Client: The target is a DUF86 domain-containing protein: MEKKDVKHLRNMLEGAKDGVGFSKNRTRTDLDGDRQLTLSLLKSLEMIGMAAARVSKTCQNGCEPIPWKQVIEMKQQVVHTYWEIDRDWVWDRITRDLPPLIEALENVLASEGD

The starting antibody Fv is: VH: QVQLQESGAEVMKPGASVKISCKATGYTLTDYHMEWVKQRPGHGLEWIGEISALFGKLYYNEKFKGKATFTADTSSNTAYMQLSSLTSEDSAVYYCARANSQIDYWGQGTTLTVSS VL: DIELTQSPATLSVTPGDSVSLSCRASQSIEDDLHWYQQKSHESPRLLIKYISQSLSGIPSRFSGSGSGTDFTLSINSVETEDFGMYFCQQRENYPLTFGGGTKLEIK

Backbone model:
């Protein structure tokens, strides 16, 4: 695995851990009254998608079971819906879908010895 | 417009298996969690389990492990639930349901009757 | 499993009455409590999410309140179209669970 791909994978992992961390001890309804929290979660998802888009196709094909198309599309979904933010969608991505992504990234990075 | 279209009613014999389909239109199936719910007269609603969005992870209510099996076909945008070793206790209406933090869309329901 | 107890099991009212439906959780479920309506021969539909959040297309006479373990769905001035079953659901812990339901019927 190339060094550039390892860096992008680590950036994805950092973004995912940030999103989960920012949501710790919070509730979905907190997003309705806390714009700073909402924007930080959105930014975490955007950063994950941006980093994922920079991972080479070769690395993507070798890093299953990560759903690369869907992870990369998160960047565009966040940007496209800024004025009509679906807080339910954001909350589900962070609290239900980032933990499996973290696990997958940690397994990939552990196998590389980095 | 989001719609969930389930397969038609089924009449089955005990011991058989059945596969209920749930075709999603108006969105990409893998973008949201898909859940399955059982409703028997007098027993309300029971959550059977879900197939998660991105990773397609399977979560079953322990009560339905070994009874229900979830699959999905992304090319046809259709989710499936198979019920095995049918008994009269499996006679119910079965719903597929899309979840976006809560269930926001329900299928029309599939009536299953298990009788000799 | 988190048990949700709905009361009363049946509520008989005249159109125009205001009513309250109770849902009690066996342990704290924070804000992760949602209400569904099911009319005769129909699929359920989402009425209220996260205790009290209204939805587009749901009449304003429906409102929710509560916290932690005790939750209420209120219907101000019941209309004939409101008769049917009402279910609460918790989504805080697996397995996700529904209450036993409250039947709202004409007196």
């Amino acid at each position: 695995m190339e060094k550039k791909d390892v860096k992008h994978l680590r950036n994805m992992l950092e973004g995912a851990k940030d999103g989960v961390g920012f949501s710790k001890n919070r509730t979905r309804t907190d997003l309705d009254g806390d714009r700073q929290l909402t924007l930080s979660l959105l930014k975490s998802l955007e950063m994950i998608g941006m980093a994922a888009a920079r991972v080479s196709k070769t690395c993507q094909n070798g890093c299953e079971p990560i759903p690369w198309k869907q992870v990369i599309e998160m960047k565009q979904q966040v940007v496209h819906t800024y004025w009509e933010i679906d807080r339910d969608w954001v909350w589900d991505r962070i609290t239900r879908d980032l933990p499996p992504l973290i696990e997958a990234l940690e397994n990939v990075l552990a196998s590389e010895g980095d | 417009q989001v719609q969930l279209q389930e397969s038609g009613a089924e009449v089955m014999k005990p011991g058989a298996s059945v596969k209920i389909s749930c075709k999603a239109t108006g969105y990409t199936l893998t973008d949201y969690h898909m859940e399955w719910v059982k409703q028997r007269p007098g027993h309300g609603l029971e959550w059977i389990g879900e197939i998660s969005a991105l990773f397609g992870k399977l979560y079953y209510n322990e009560k339905f492990k070994g009874k229900a099996t979830f699959t999905a076909d992304t090319s046809s945008n259709t989710a499936y639930m198979q019920l095995s070793s049918l008994t009269s206790e499996d006679s119910a209406v079965y719903y597929c349901a899309r979840a976006n933090s809560q269930i926001d869309y329900w299928g029309q329901g599939t009536t299953l009757t298990v009788s000799s | 499993d988190i048990e949700l107890t709905q009361s009363p099991a049946t509520l008989s009212v005249t159109p125009g009455d205001s009513v309250s439906l109770s849902c009690r959780a066996s342990q704290s479920i924070e804000d992760d409590l949602h209400w569904y309506q099911q009319k005769s021969h129909e699929s359920p539909r989402l009425l209220i999410k996260y205790i009290s959040q209204s939805l587009s297309g749901i009449p304003s006479r429906f409102s929710g309140s509560g916290s932690g373990t005790d939750f209420t769905l209120s219907i101000n001035s019941v209309e004939t179209e409101d008769f049917g079953m009402y279910f609460c659901q918790q989504r805080e812990n697996y397995p996700l669970t529904f209450g036993g339901g409250t039947k709202l019927e004409i007196k």

Consultant: All structures and binding effects discussed here are computed predictions, not laboratory measurements.

Client: I number each chain sequentially, prefixing heavy and light residues H: and L: and leaving target residues bare. The first variant has F to Y at position H:55 and S to N at position H:101. H:F55 rests against P67, P100, L101 and A104; H:S101 hydrogen-bonds to D92 and the D88 backbone. Rate the pair as positive, negative or null for affinity.

Consultant: Strongly negative, most likely. No reliable binding arrangement emerges. An added hydroxyl may suit the nonpolar patch poorly, and asparagine may crowd the serine's site.

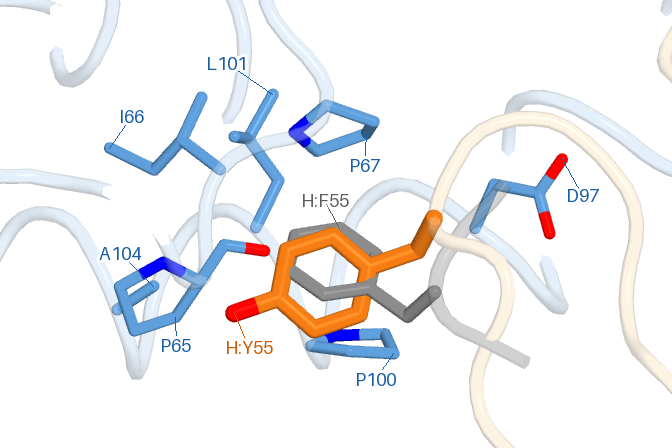
F to Y at position H:55 near P67, P100 and L101, with the old side chain gray, the new orange and target residues blue. Here and below, any dashes link polar atoms that lie close in one sampled model; the text counts only contacts that most of the models share.

Client: H:T30 grazes Q70, and L:Y50 lies against R28 and T29. Do T to E at position H:30 and Y to N at position L:50 reduce the binder's hold?

Consultant: Yes, the predicted hold is greatly reduced, and the binder's placement becomes uncertain. Losing the ring against R28 is a plausible cause, though the new charge may also matter.

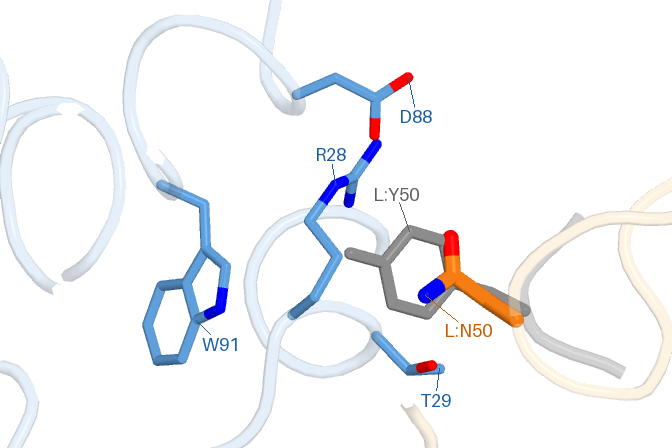
Y to N at position L:50, beside R28 and T29.

Client: H:N100 hydrogen-bonds to D86 and the W89 backbone while touching D88; L:D31 hydrogen-bonds to T27 and T29. Will N to E at position H:100 and D to E at position L:31 let the binder engage more strongly?

Consultant: No, far less strongly in the prediction, with no trustworthy contacts to read. A glutamate near D86 and D88 probably meets charge repulsion.

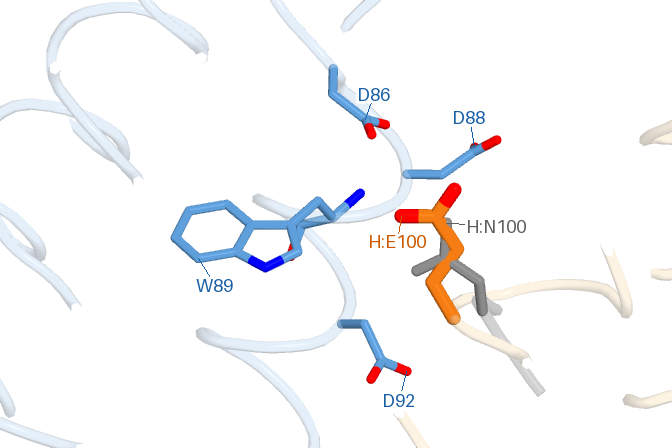
N to E at position H:100, among D86, D88 and W89.

Client: H:Y32 leans on W89, and H:F55 covers the patch around P100. True or false: Y to M at position H:32 with F to E at position H:55 would boost affinity.

Consultant: False; predicted affinity falls sharply, and no convincing complex forms. Both rings are gone, and burying a charge against prolines and leucine is likely costly.

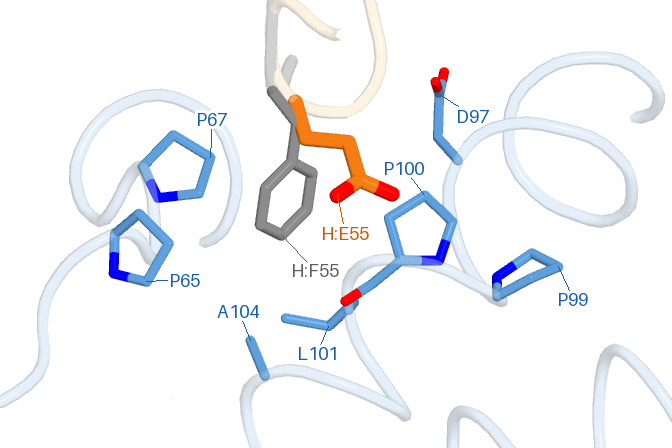
F to E at position H:55 near P67, P100 and L101, with the variant overlaid on the parent's pose.

Client: Next come Y to F at position H:32, against W89, and Q to E at position L:53, whose glutamine hydrogen-bonds to the target's D32. State whether this is favourable or unfavourable.

Consultant: Neither; it looks neutral in the prediction, so the parent sequence stays. H:F32 still meets W89, suggesting the hydroxyl is dispensable. L:E53 gains a salt bridge to R28 but sits near the negative D32, and these may cancel.

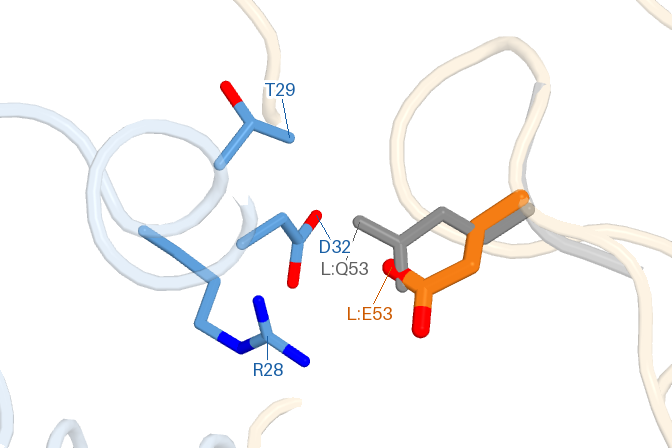
Q to E at position L:53, with R28, T29 and D32.

Client: L:Y50 contacts R28 and T29, and L:Y94 hydrogen-bonds to R96. Should I expect Y to F at position L:50 and Y to H at position L:94 to boost binding?

Consultant: Yes, a boost is predicted, and both mutations enter the parent sequence. L:F50 keeps R28 but loses T29, L:H94 only brushes R96, and H:L54 eases off P67. These thinner contacts do not explain the gain.

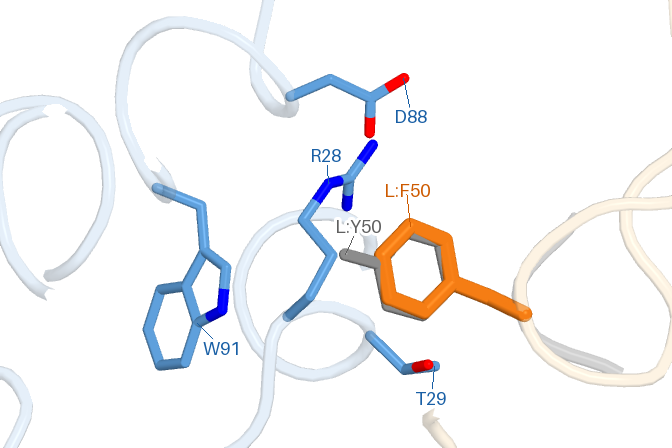
Y to F at position L:50, beside R28 and T29.

Client: H:K57 lies against P100, and H:S101 bonds with D88 and D92. Rate K to G at position H:57 plus S to P at position H:101 for affinity.

Consultant: Very negative, most likely; the modelled binder finds no dependable position. Proline lacks both serine's hydroxyl and a backbone NH, so it probably disrupts those hydrogen bonds, while glycine may loosen its own loop.

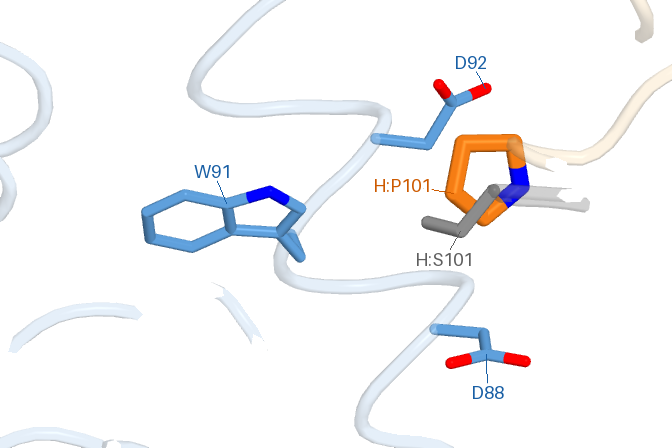
S to P at position H:101, with D88, W91 and D92.

Client: H:T30 skims Q70, and H:L54 sits loosely among P67, Q70, V71, M74, R93 and D97. Do T to S at position H:30 and L to I at position H:54 reduce the hold?

Consultant: Yes, the computed hold is reduced. H:S30 still skims Q70, H:I54 presses on Q70, R93 and D97, and H:H33 gains hydrogen bonds to D92 and R96. However, H:Y32 loses W89, and H:F55 loses the contacts it has with P65 and I66 in the parent. Those losses may outweigh the gains.

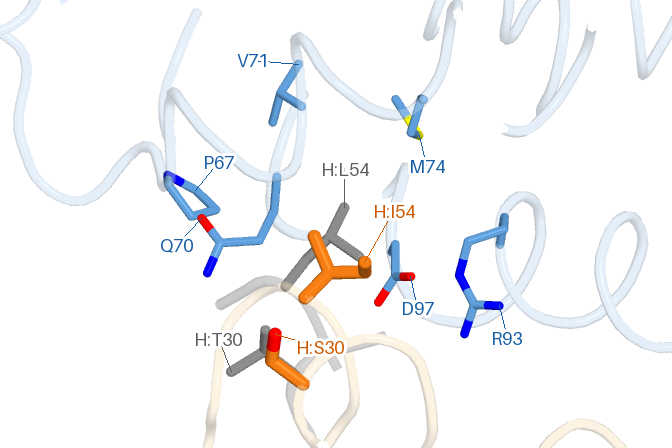
L to I at position H:54 and T to S at position H:30, near Q70, R93 and D97.

Client: H:N100 and H:S101 together bond with D86, D88, W89 and D92. Will N to T at position H:100 and S to L at position H:101 strengthen engagement?

Consultant: No, much weaker engagement is predicted, without a credible bound structure. Threonine may not reach asparagine's partners, and leucine adds bulk that cannot hydrogen-bond.

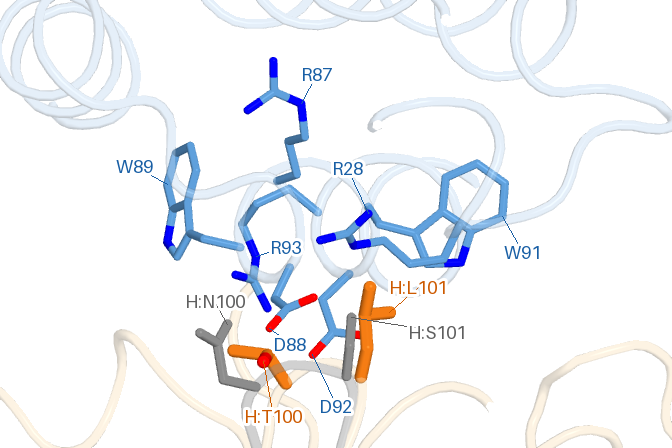
S to L at position H:101 and N to T at position H:100, overlaid on the parent's pose near D88, W89 and D92.

Client: H:L54 makes only light contacts around M74, and L:E30 rests on T27. True or false: L to F at position H:54 with E to L at position L:30 would boost affinity.

Consultant: True, predicted affinity goes up, and both mutations join the parent sequence. H:F54 settles against Q70, M74, R93 and D97, while L:L30 hardly reaches T27. Hydrogen bonds appear from H:T30 to Q70 and from H:H33 to D92 and R96, though H:D31 loses its bond to Q77 and H:F55 leaves P65 and I66. The larger ring plausibly fills spare room, but the light-chain mutation may contribute.

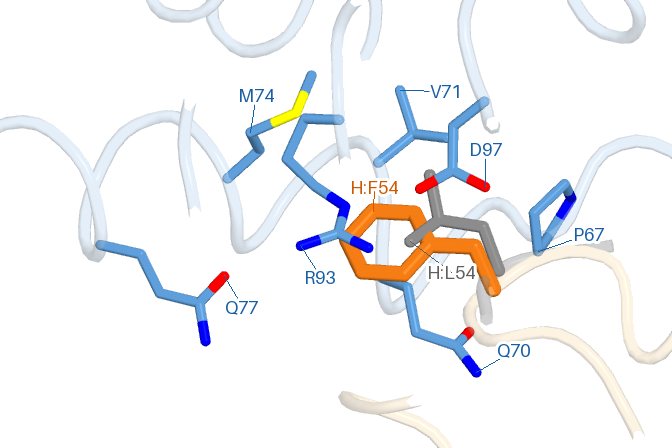
L to F at position H:54, among Q70, M74, R93 and D97.

Client: H:E50 forms a salt bridge with R96, and H:S101 holds D88 and D92. State whether E to Q at position H:50 with S to R at position H:101 is favourable or unfavourable.

Consultant: Highly unfavourable, by prediction, with the binding geometry unresolved. Glutamine gives up the charge pairing. Arginine might seem suited to two aspartates, but is probably too large here.

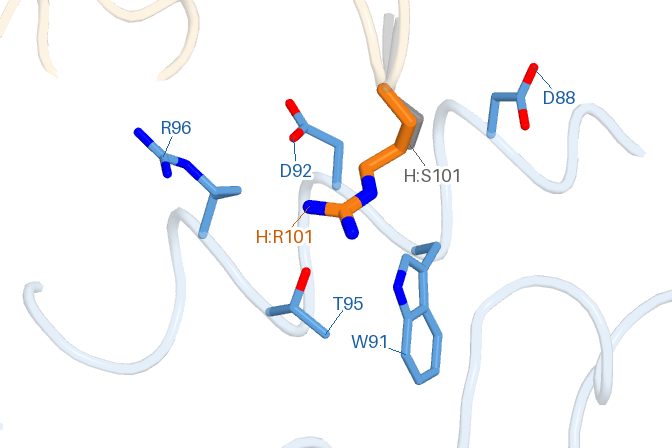
S to R at position H:101, near D88, W91 and D92.

Client: H:F54 contacts Q70, M74, R93 and D97, and L:H94 brushes R96. Should I expect a boost from reverting both, F to L at position H:54 and H to Y at position L:94?

Consultant: No, expect a decline. L:Y94 regains its hydrogen bond to R96, and H:D31 its bond to Q77, but H:L54 keeps only Q70 and D97, and the H:T30 and H:H33 bonds vanish. This again suggests the ring at H:54 helps, without isolating it.

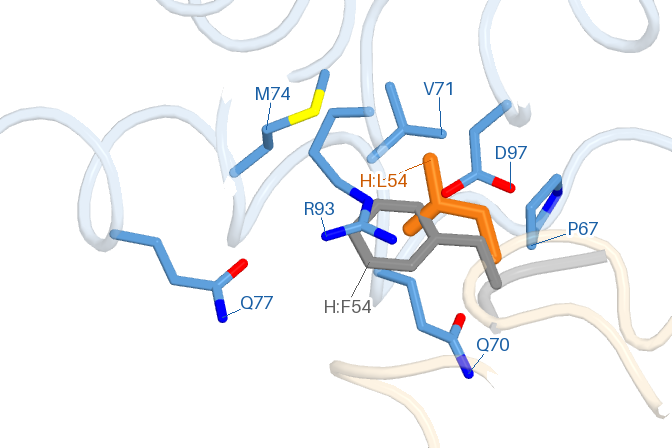
F to L at position H:54, among Q70, M74, R93 and D97.

Client: H:K57 now only grazes P100, as H:Y59 does R96. Rate K to R at position H:57 plus Y to R at position H:59.

Consultant: Strongly negative, most likely. H:R57 still grazes P100, and H:R59 has no lasting contact. The contacts do not explain so large a predicted drop, though extra positive charge near R96 could contribute.

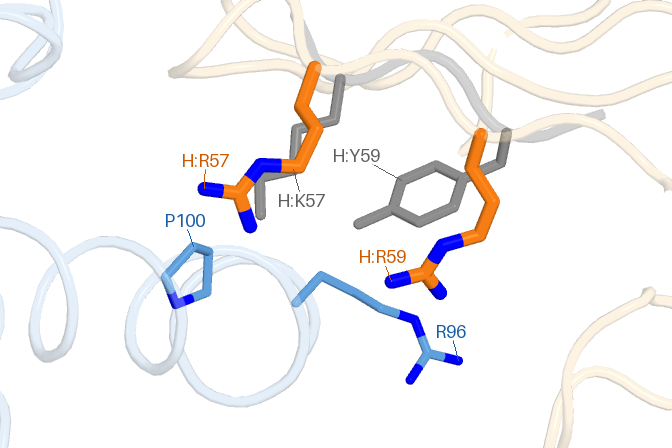
K to R at position H:57 and Y to R at position H:59, with R96 and P100.

Client: H:Y32 leans on W89, and L:D31 hydrogen-bonds to T27 and T29. Do Y to R at position H:32 and D to R at position L:31 reduce the hold?

Consultant: Yes, the modelled hold is far weaker. H:R32 keeps W89 but approaches the positive R93. L:R31 touches both threonines yet bonds only to T29, and H:S101 loses its bonds to D92. Repulsion and lost hydrogen bonds probably combine.

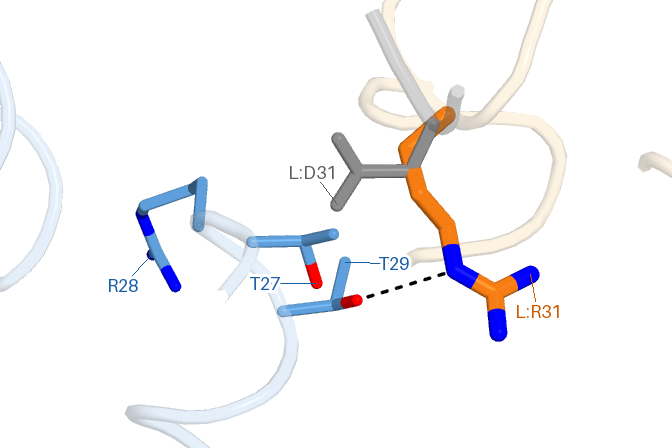
D to R at position L:31, beside T27, R28 and T29.

Client: H:H33 hydrogen-bonds to D92 and R96, and H:F55 covers P67, P100 and L101. Will H to D at position H:33 and F to W at position H:55 make the binder engage more strongly?

Consultant: No, far less strongly, as computed. H:D33 forms a salt bridge with R96 and H:W55 covers the same patch, but the binder shifts, and the bonds from H:33 to D92 and H:T30 to Q70 disappear. Tryptophan may be too bulky, or aspartate unwelcome near D92.

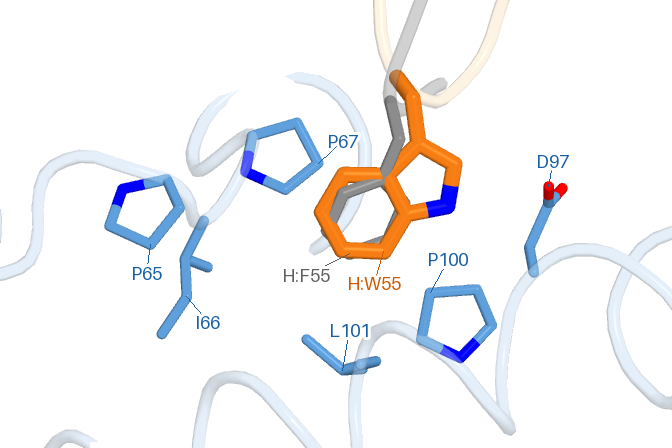
F to W at position H:55, near P67, P100 and L101.

Client: H:S52 just reaches R96, and L:D31 bonds to T27 and T29. True or false: S to A at position H:52 with D to E at position L:31 would boost affinity.

Consultant: False; predicted affinity goes down. H:A52 makes no steady contact, and L:E31 keeps T27 but trades its T29 bonds for one to the R28 backbone. H:H33 loses D92, although H:F55 gains P65, I66 and A104. The shorter aspartate may fit the threonines better, or serine may help position H:H33.

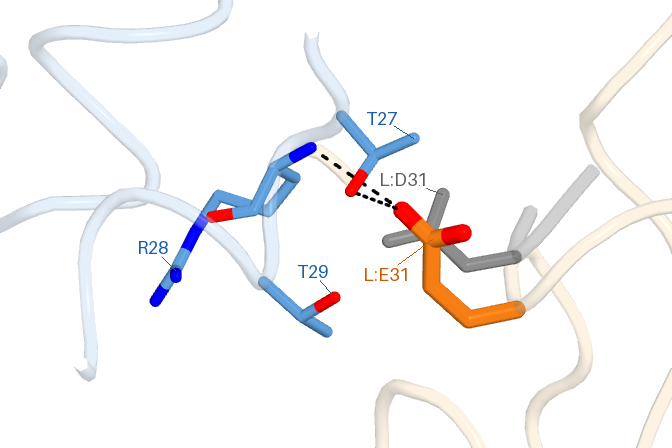
D to E at position L:31, beside T27, R28 and T29.

Client: H:F54 meets Q70, M74, R93 and D97, and H:F55 meets P67, P100 and L101. State whether F to Y at both positions, H:54 and H:55, is favourable or unfavourable.

Consultant: Very unfavourable in the prediction. The binder moves, H:Y54 retains only Q70, H:Y55 merely brushes D97, and the H:T30 and H:H33 hydrogen bonds are lost. Only two hydroxyls are added, so at least one site probably lacks the room or a partner for a buried polar group.

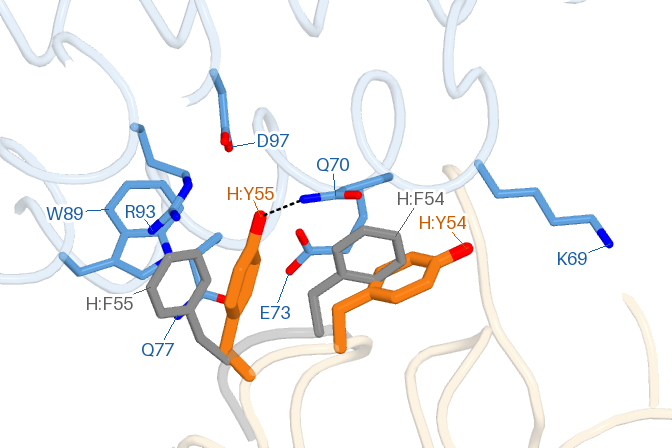
F to Y at positions H:54 and H:55 near Q70, R93 and D97, with the parent overlaid on the variant's pose.

Client: Which design comes out best overall?

Consultant: The one with Y to F at position L:50, Y to H at position L:94, L to F at position H:54 and E to L at position L:30. It is predicted to bind far better than the start: VH: QVQLQESGAEVMKPGASVKISCKATGYTLTDYHMEWVKQRPGHGLEWIGEISAFFGKLYYNEKFKGKATFTADTSSNTAYMQLSSLTSEDSAVYYCARANSQIDYWGQGTTLTVSS VL: DIELTQSPATLSVTPGDSVSLSCRASQSILDDLHWYQQKSHESPRLLIKFISQSLSGIPSRFSGSGSGTDFTLSINSVETEDFGMYFCQQRENHPLTFGGGTKLEIK

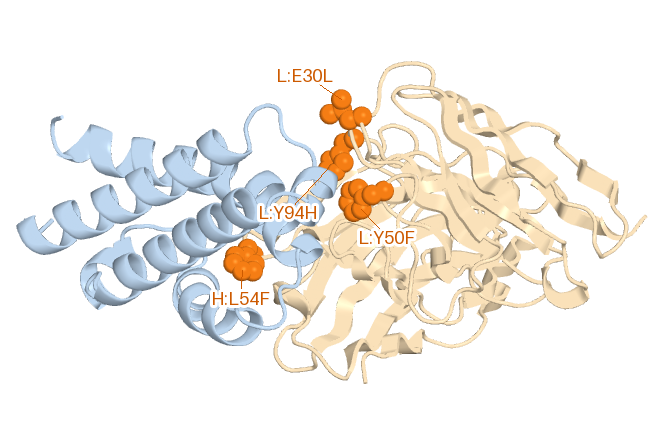
The final complex, with the target pale blue, the binder pale orange and side chains that differ from the start as orange spheres.

Client: What does this target want from a binder?

Consultant: The predictions favor phenylalanine at H:54, against M74 and R93, at H:55, on the P67, P100 and L101 patch, and at L:50, against R28. Tyrosine or phenylalanine at H:32 can cover W89. They also favor compact hydrogen-bonding residues: H:N100 and H:S101 along the acidic stretch from D86 to D92, H:H33 between D92 and R96, and L:D31 at T27 and T29, with H:E50 supplying a negative charge for R96.

They argue against bulk or proline at H:101, acid at H:100, polar or larger groups at H:55, and arginine near R93 or R96. Because every variant pairs two mutations, each single-position preference remains an inference.